Redesigning a minibinder against a DUF6457 domain-containing protein

The target was a DUF6457 domain-containing protein from Jonesiaceae.

Target sequence: MTTPYDAMNQWAHTLTHTLHLNTPAAHNAPLAELLDLTREVAHNVARPAGPVTTYYVGLAVGLAGGDVDKAREIITELRDLIPTQEGND

Starting binder: MSEETAELIMEATSVVLFFLGYALAQAKDPKQAEEIKKIIAETFKVADKVSEEADKLELLSKLNQ

Folding the sequences together gives this model.
Amino acid sequence: MTTPYDAMNQWAHTLTHTLHLNTPAAHNAPLAELLDLTREVAHNVARPAGPVTTYYVGLAVGLAGGDVDKAREIITELRDLIPTQEGND
Amino acid sequence: MSEETAELIMEATSVVLFFLGYALAQAKDPKQAEEIKKIIAETFKVADKVSEEADKLELLSKLNQ
Repeated sequence: MTTPYDAMNQWAHTLTHTLHLNTPAAHNAPLAELLDLTREVAHNVARPAGPVTTYYVGLAVGLAGGDVDKAREIITELRDLIPTQEGND
Repeated sequence: MSEETAELIMEATSVVLFFLGYALAQAKDPKQAEEIKKIIAETFKVADKVSEEADKLELLSKLNQ
């Protein structure tokens, strides 16, 4: 039984080993929340802004020492900044 | 390429870039940091190309209405 979420978890595991990332945040990365953020950014900002956003989240988490709670905080803050299409303009 | 395939590639690329940014922040060896930066640049090129192709598919879909 293989779901898209299971495939992404296996991919993340491969990446952590390949990139030699042995911190709790790398092994416990909040992939579902990260993908939700990416989708919201792509839909509300621009399709290529999703990968840019996740790159900066990773950089910020790494600079903060790999704290998993920091990753979720950053994702939450960024989701609050995303413009919405509620008829503005 | 289908819009579903483009979305999957953009999502996979986003996961890759999260870990690449993390790895760059953690890199202690300047040579390793330079290699990671090169991979980041190449990965963004893939993301840009996939996004451009998805935009073309969306436009073609509208023209065929």

None of these binders was made or assayed, so all structures and effects on binding are predictions.

1. The first candidate combined F19M, G21A and Y22M in binder helix 1, and predicted affinity was higher. Ala21 packed against target Tyr55, Gly58 and Leu59, which glycine had only grazed, and alanine also favors helices. Both methionines touched fewer target residues than the rings they replaced, and Tyr22's hydrogen bonds disappeared. The gain could not be assigned to one change, and all three entered the working design.

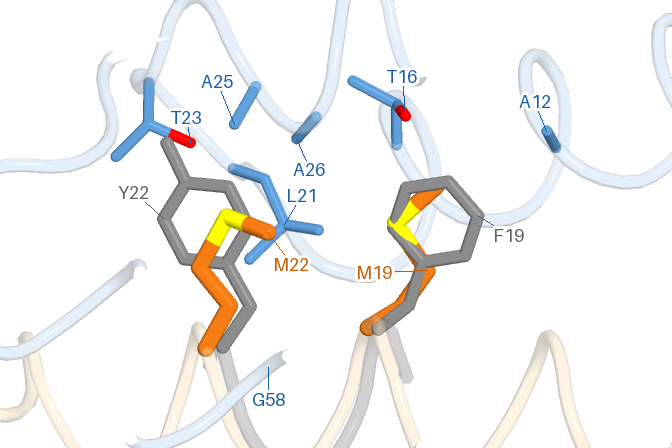
Y22M and F19M are shown near target Ala12, Leu21, Thr23 and Ala26, with old side chains gray, new ones orange and target residues blue. Here and below, any dashes link polar atoms that lie close in one sampled model; some don't hold up in repeat predictions, and the text doesn't count them.

2. E11N and V15I in helix 1, with D55A in helix 2, were expected to reduce affinity. Ile15 added contacts with target Ala12 and Leu35, but the other changes removed salt bridges to target Arg39 and Arg47. Losing those charge pairs probably outweighed the extra packing, and the candidate was dropped.

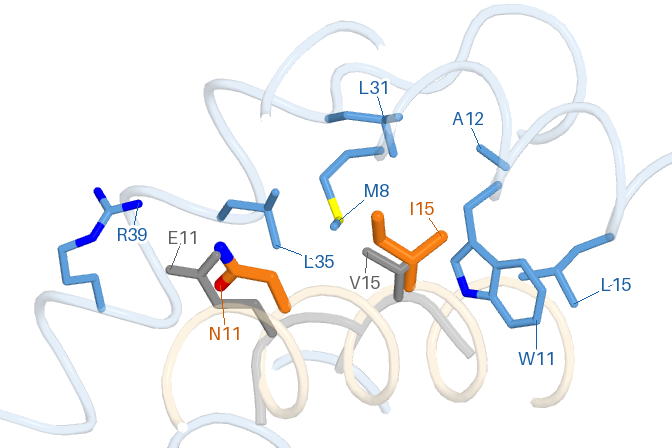
V15I and E11N are shown with target Met8, Trp11, Leu35 and Arg39.

3. A12E, in helix 1, was predicted to be neutral. Alanine had packed against target Met8, whereas glutamate only brushed Met8 and Trp11, nonpolar residues that offered its charge no partner. Alanine stayed.

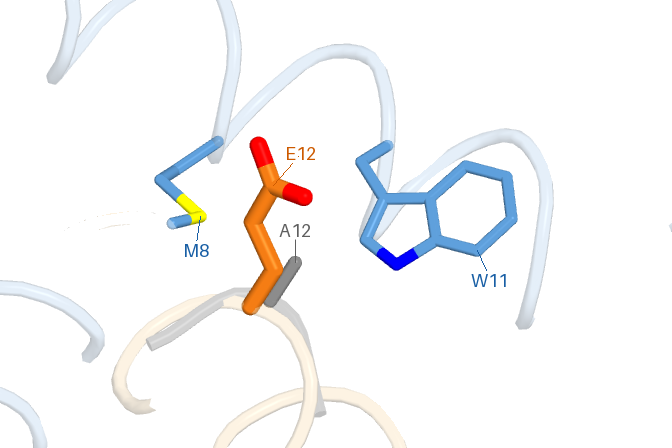
A12E is shown beside target Met8 and Trp11.

4. With M19I, M22Y and the helix 2 change A47F, the modelled interface deteriorated sharply. Met19 had reached target Ala12, Leu15, Leu21 and Ala26, but Ile19 retained only Ala12, perhaps because its branched side chain was too short. Tyr22 and Phe47 both broadened their contacts, yet the combination was rejected.

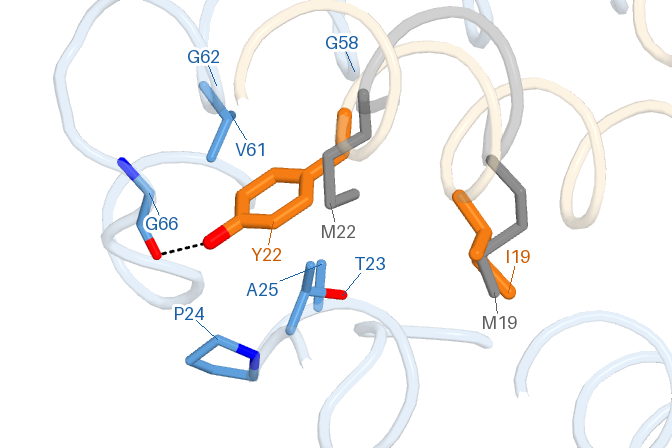
M22Y and M19I are shown with target Thr23, Ala25, Gly58 and Val61.

5. Combining M19I, A21Q and, in helix 2, E58K was predicted to be strongly deleterious. Ile19 again lost target Leu21 and Ala26, while Gln21 kept alanine's partners. Lys58 replaced a salt bridge to target Arg47 with a nearby like charge. Both repulsion and thinner packing plausibly contributed, and the working design was unchanged.

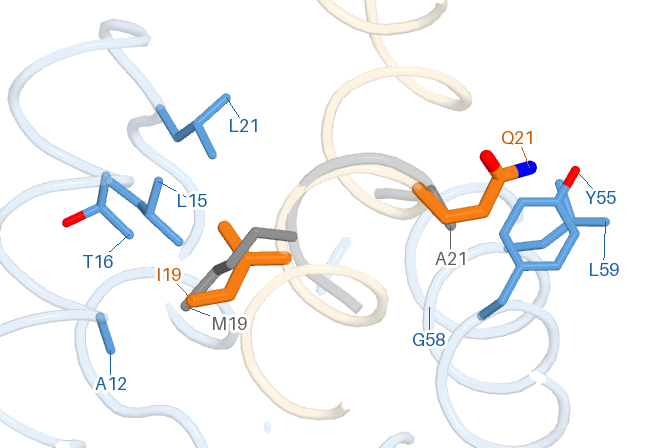
M19I and A21Q are shown among target Ala12, Leu15, Tyr55 and Leu59.

6. Predicted affinity was lower for E11L, A25W and the helix 2 change S51Y. Leu11 exchanged the salt bridge to target Arg39 for packing, Trp25 hydrogen-bonded to the backbone of target Leu59, and Tyr51 touched the same residues as serine. Three other binder residues lost contacts, suggesting that the bulky rings disturbed the fit. None of the changes was kept.

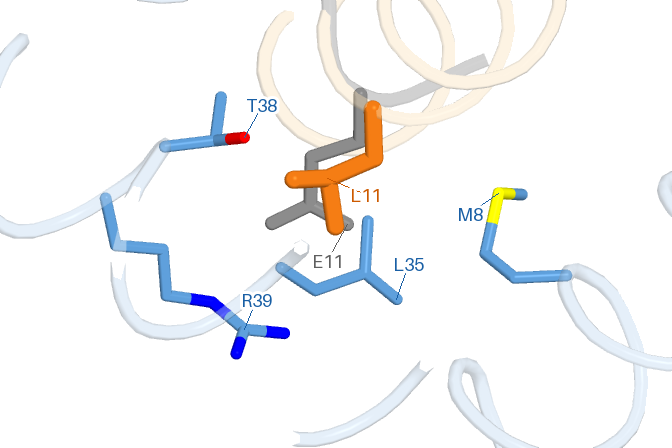
E11L is shown near target Met8, Leu35, Thr38 and Arg39.

7. E7K, V15I and A25S, all in helix 1, left predicted affinity about the same. Glu7 had scarcely reached target Arg39, and lysine found no steady partner. Ile15 traded target Trp11 for Ala12 and Leu35, while the small Ser25 preserved packing against target Gly62 and Leu63. The working design stood.

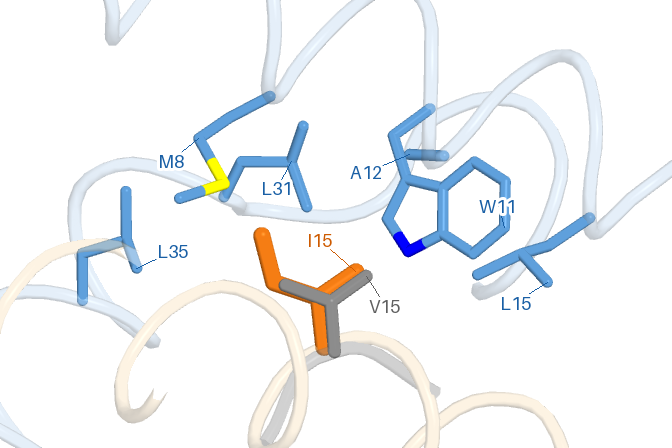
V15I is shown among target Met8, Trp11, Ala12, Leu31 and Leu35.

8. F18Y, together with Q32R and D48F in helix 2, was expected to enhance affinity. Tyr18 preserved the ring's packing against target Leu34, Thr54, Val57 and Gly58 and added a hydrogen bond to the backbone of Ala25. Arg32 bonded to the backbone of target Leu19, where glutamine had made no lasting contact. Phe48 gave target Pro48 a nonpolar partner that aspartate had not provided. Any of these might have helped, and all were carried forward.

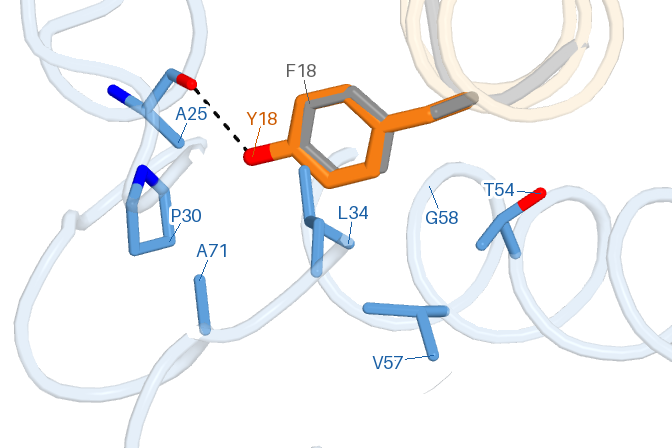
F18Y is shown with target Ala25, Leu34, Thr54, Val57 and Gly58.

9. Q26R, near the end of helix 1, had little effect on predicted affinity. Like glutamine, arginine hydrogen-bonded to the backbone of target Gly62, and it also touched Thr23. Either long hydrogen-bond donor appeared to serve, and glutamine remained.

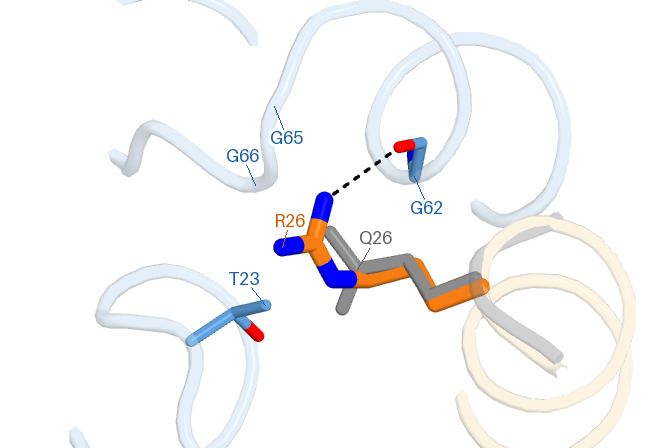
Q26R is shown near target Thr23 and Gly62.

10. In helix 2, F44M was predicted to be neutral. Methionine covered target Pro51, Val52 and Tyr55 as phenylalanine had, suggesting that this patch needed hydrophobic bulk but not necessarily a ring. Phenylalanine was retained.

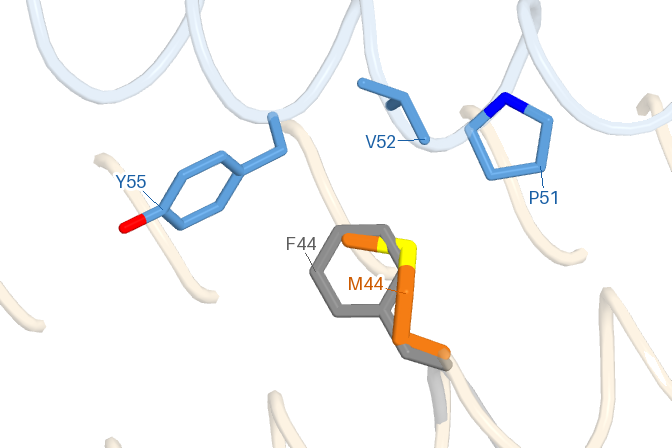
F44M is shown against target Pro51, Val52 and Tyr55.

11. E11L on its own left the modelled interface about as good as before. The salt bridge to target Arg39 vanished, but leucine packed against Met8, Leu35, Thr38 and Arg39, apparently compensating. This pointed toward the aromatic changes as the trouble in candidate 6, although the working design had since changed. Glutamate stayed.

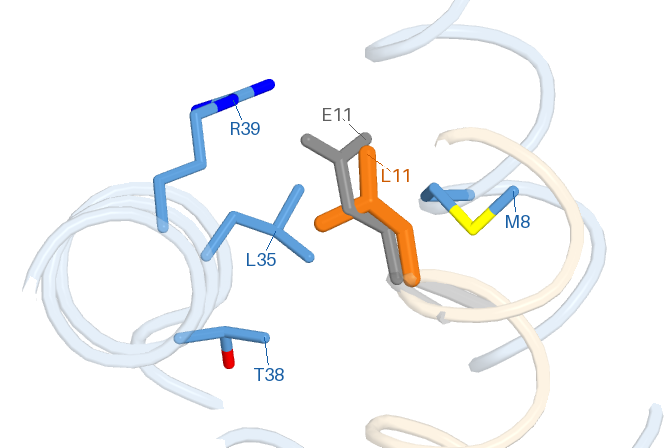
E11L is shown with target Met8, Leu35, Thr38 and Arg39.

12. E11P, Q26P and D55G were expected to reduce affinity greatly. Salt bridges to target Arg39 and Arg47 were lost, as was the hydrogen bond to target Gly62. Proline lacks the backbone NH that helices rely on, and glycine adds flexibility, so both binder helices may also have been weakened. The candidate was discarded.

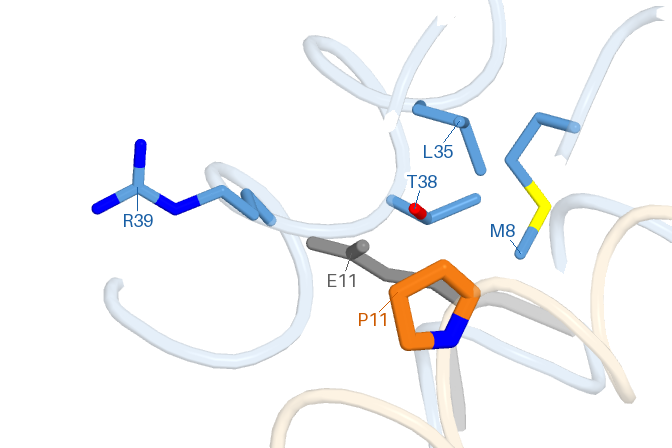
E11P is shown near target Leu35 and Arg39.

13. Predicted affinity was much lower with L17W, Y18F and L24F in helix 1. Phe18 gave up the hydrogen bond to target Ala25, while Trp17 gained target Val52 and Phe24 reached target Leu59. Binder Phe44 lost target Pro51 and Tyr55, possibly crowded out by the tryptophan on the same patch. These changes were set aside.

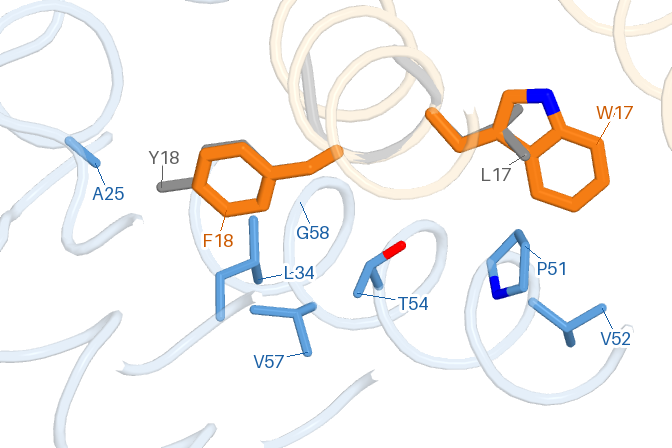
Y18F and L17W are shown with target Ala25, Leu34, Pro51 and Val52.

14. V15I, with F48Y and A54R in helix 2, was predicted to be neutral overall. Ile15 added target Met8 and Leu35, and Tyr48 kept a ring against target Pro48. Arg54 still packed against target Arg47 but brought a like charge close to it. The effects may have been small or offsetting, and nothing was adopted.

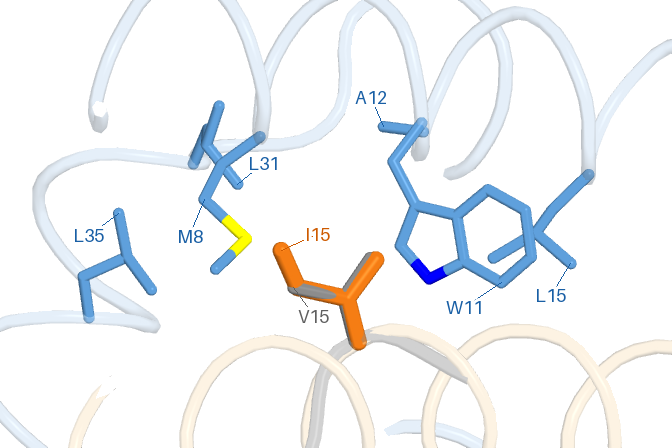
V15I is shown beside target Met8, Trp11, Leu31 and Leu35.

15. Predicted affinity barely moved with V15L, A25N and F44M. Leu15 added target Leu15 to valine's contacts, and Met44 again matched phenylalanine. Asn25 lost target Leu63 but hydrogen-bonded to the backbone of Gly62, while binder Gln26 and Arg32 lost their bonds to the target backbone. Gains and losses seemed to balance, and the working design was kept.

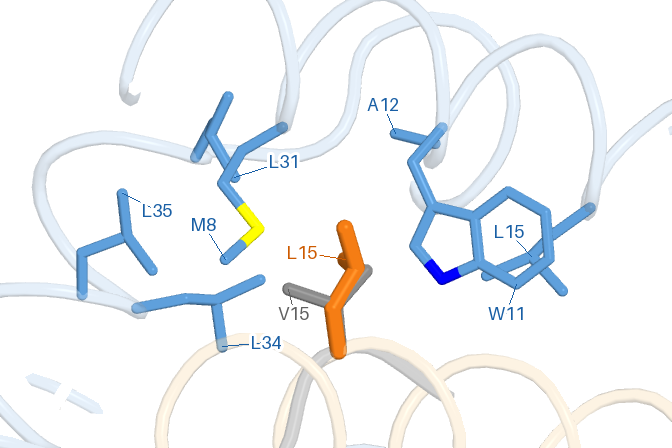
V15L is shown among target Trp11, Ala12, Leu15 and Leu31.

16. V16T, in helix 1, was predicted to be beneficial. Valine had packed against target Trp11 and Leu15. Threonine, similar in shape, kept Leu15 and hydrogen-bonded to Trp11, which lost its bond to the backbone of binder Ala12. The hydroxyl probably made a better partner for the indole NH, and the change was kept.

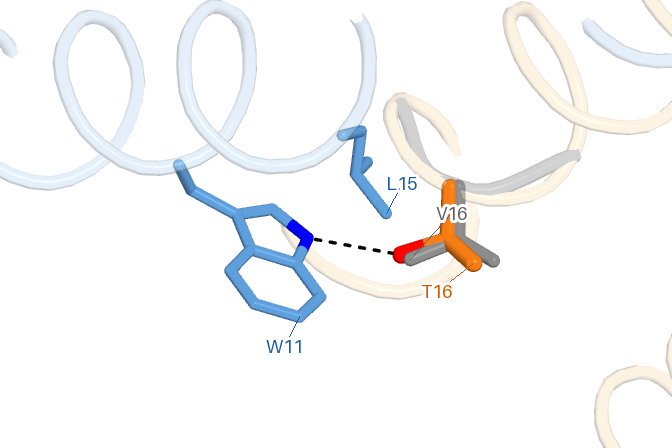
V16T is shown next to target Trp11 and Leu15.

The best design carried V16T, F18Y, F19M, G21A, Y22M, Q32R and D48F. Its interface was modelled with confidence, and its predicted affinity was far higher than that of the starting binder.

Final binder: MSEETAELIMEATSVTLYMLAMALAQAKDPKRAEEIKKIIAETFKVAFKVSEEADKLELLSKLNQ

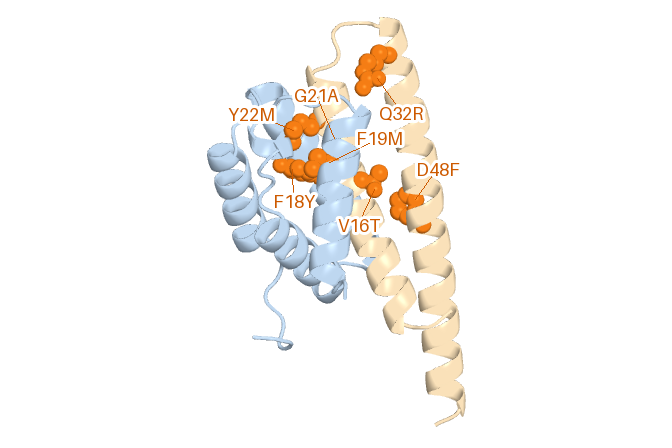
The final complex is shown with the target pale blue, the binder pale orange and the changed side chains as orange spheres.

Against this target, the predictions favored a largely hydrophobic face on binder helix 1, with well-placed hydroxyls. Thr16, facing target Trp11, was the only gain traced to a single change. The other preferences came from combinations: Tyr18 reaching the backbone of target Ala25, flexible methionines at binder positions 19 and 22, and a small alanine at 21. Binder position 15 tolerated valine, isoleucine or leucine, position 11 glutamate or leucine, and position 26 glutamine or arginine.

On helix 2, the predictions favored a sizeable hydrophobic residue at 44 and acidic residues at 55 and 58 facing target Arg47. Arg32 and a ring at 48 also belonged to the preferred combination. Changes to avoid, though seen only alongside others, were isoleucine at 19, large rings at 17 or 25, loss of the acids near target Arg47, and proline or glycine introduced into the helices.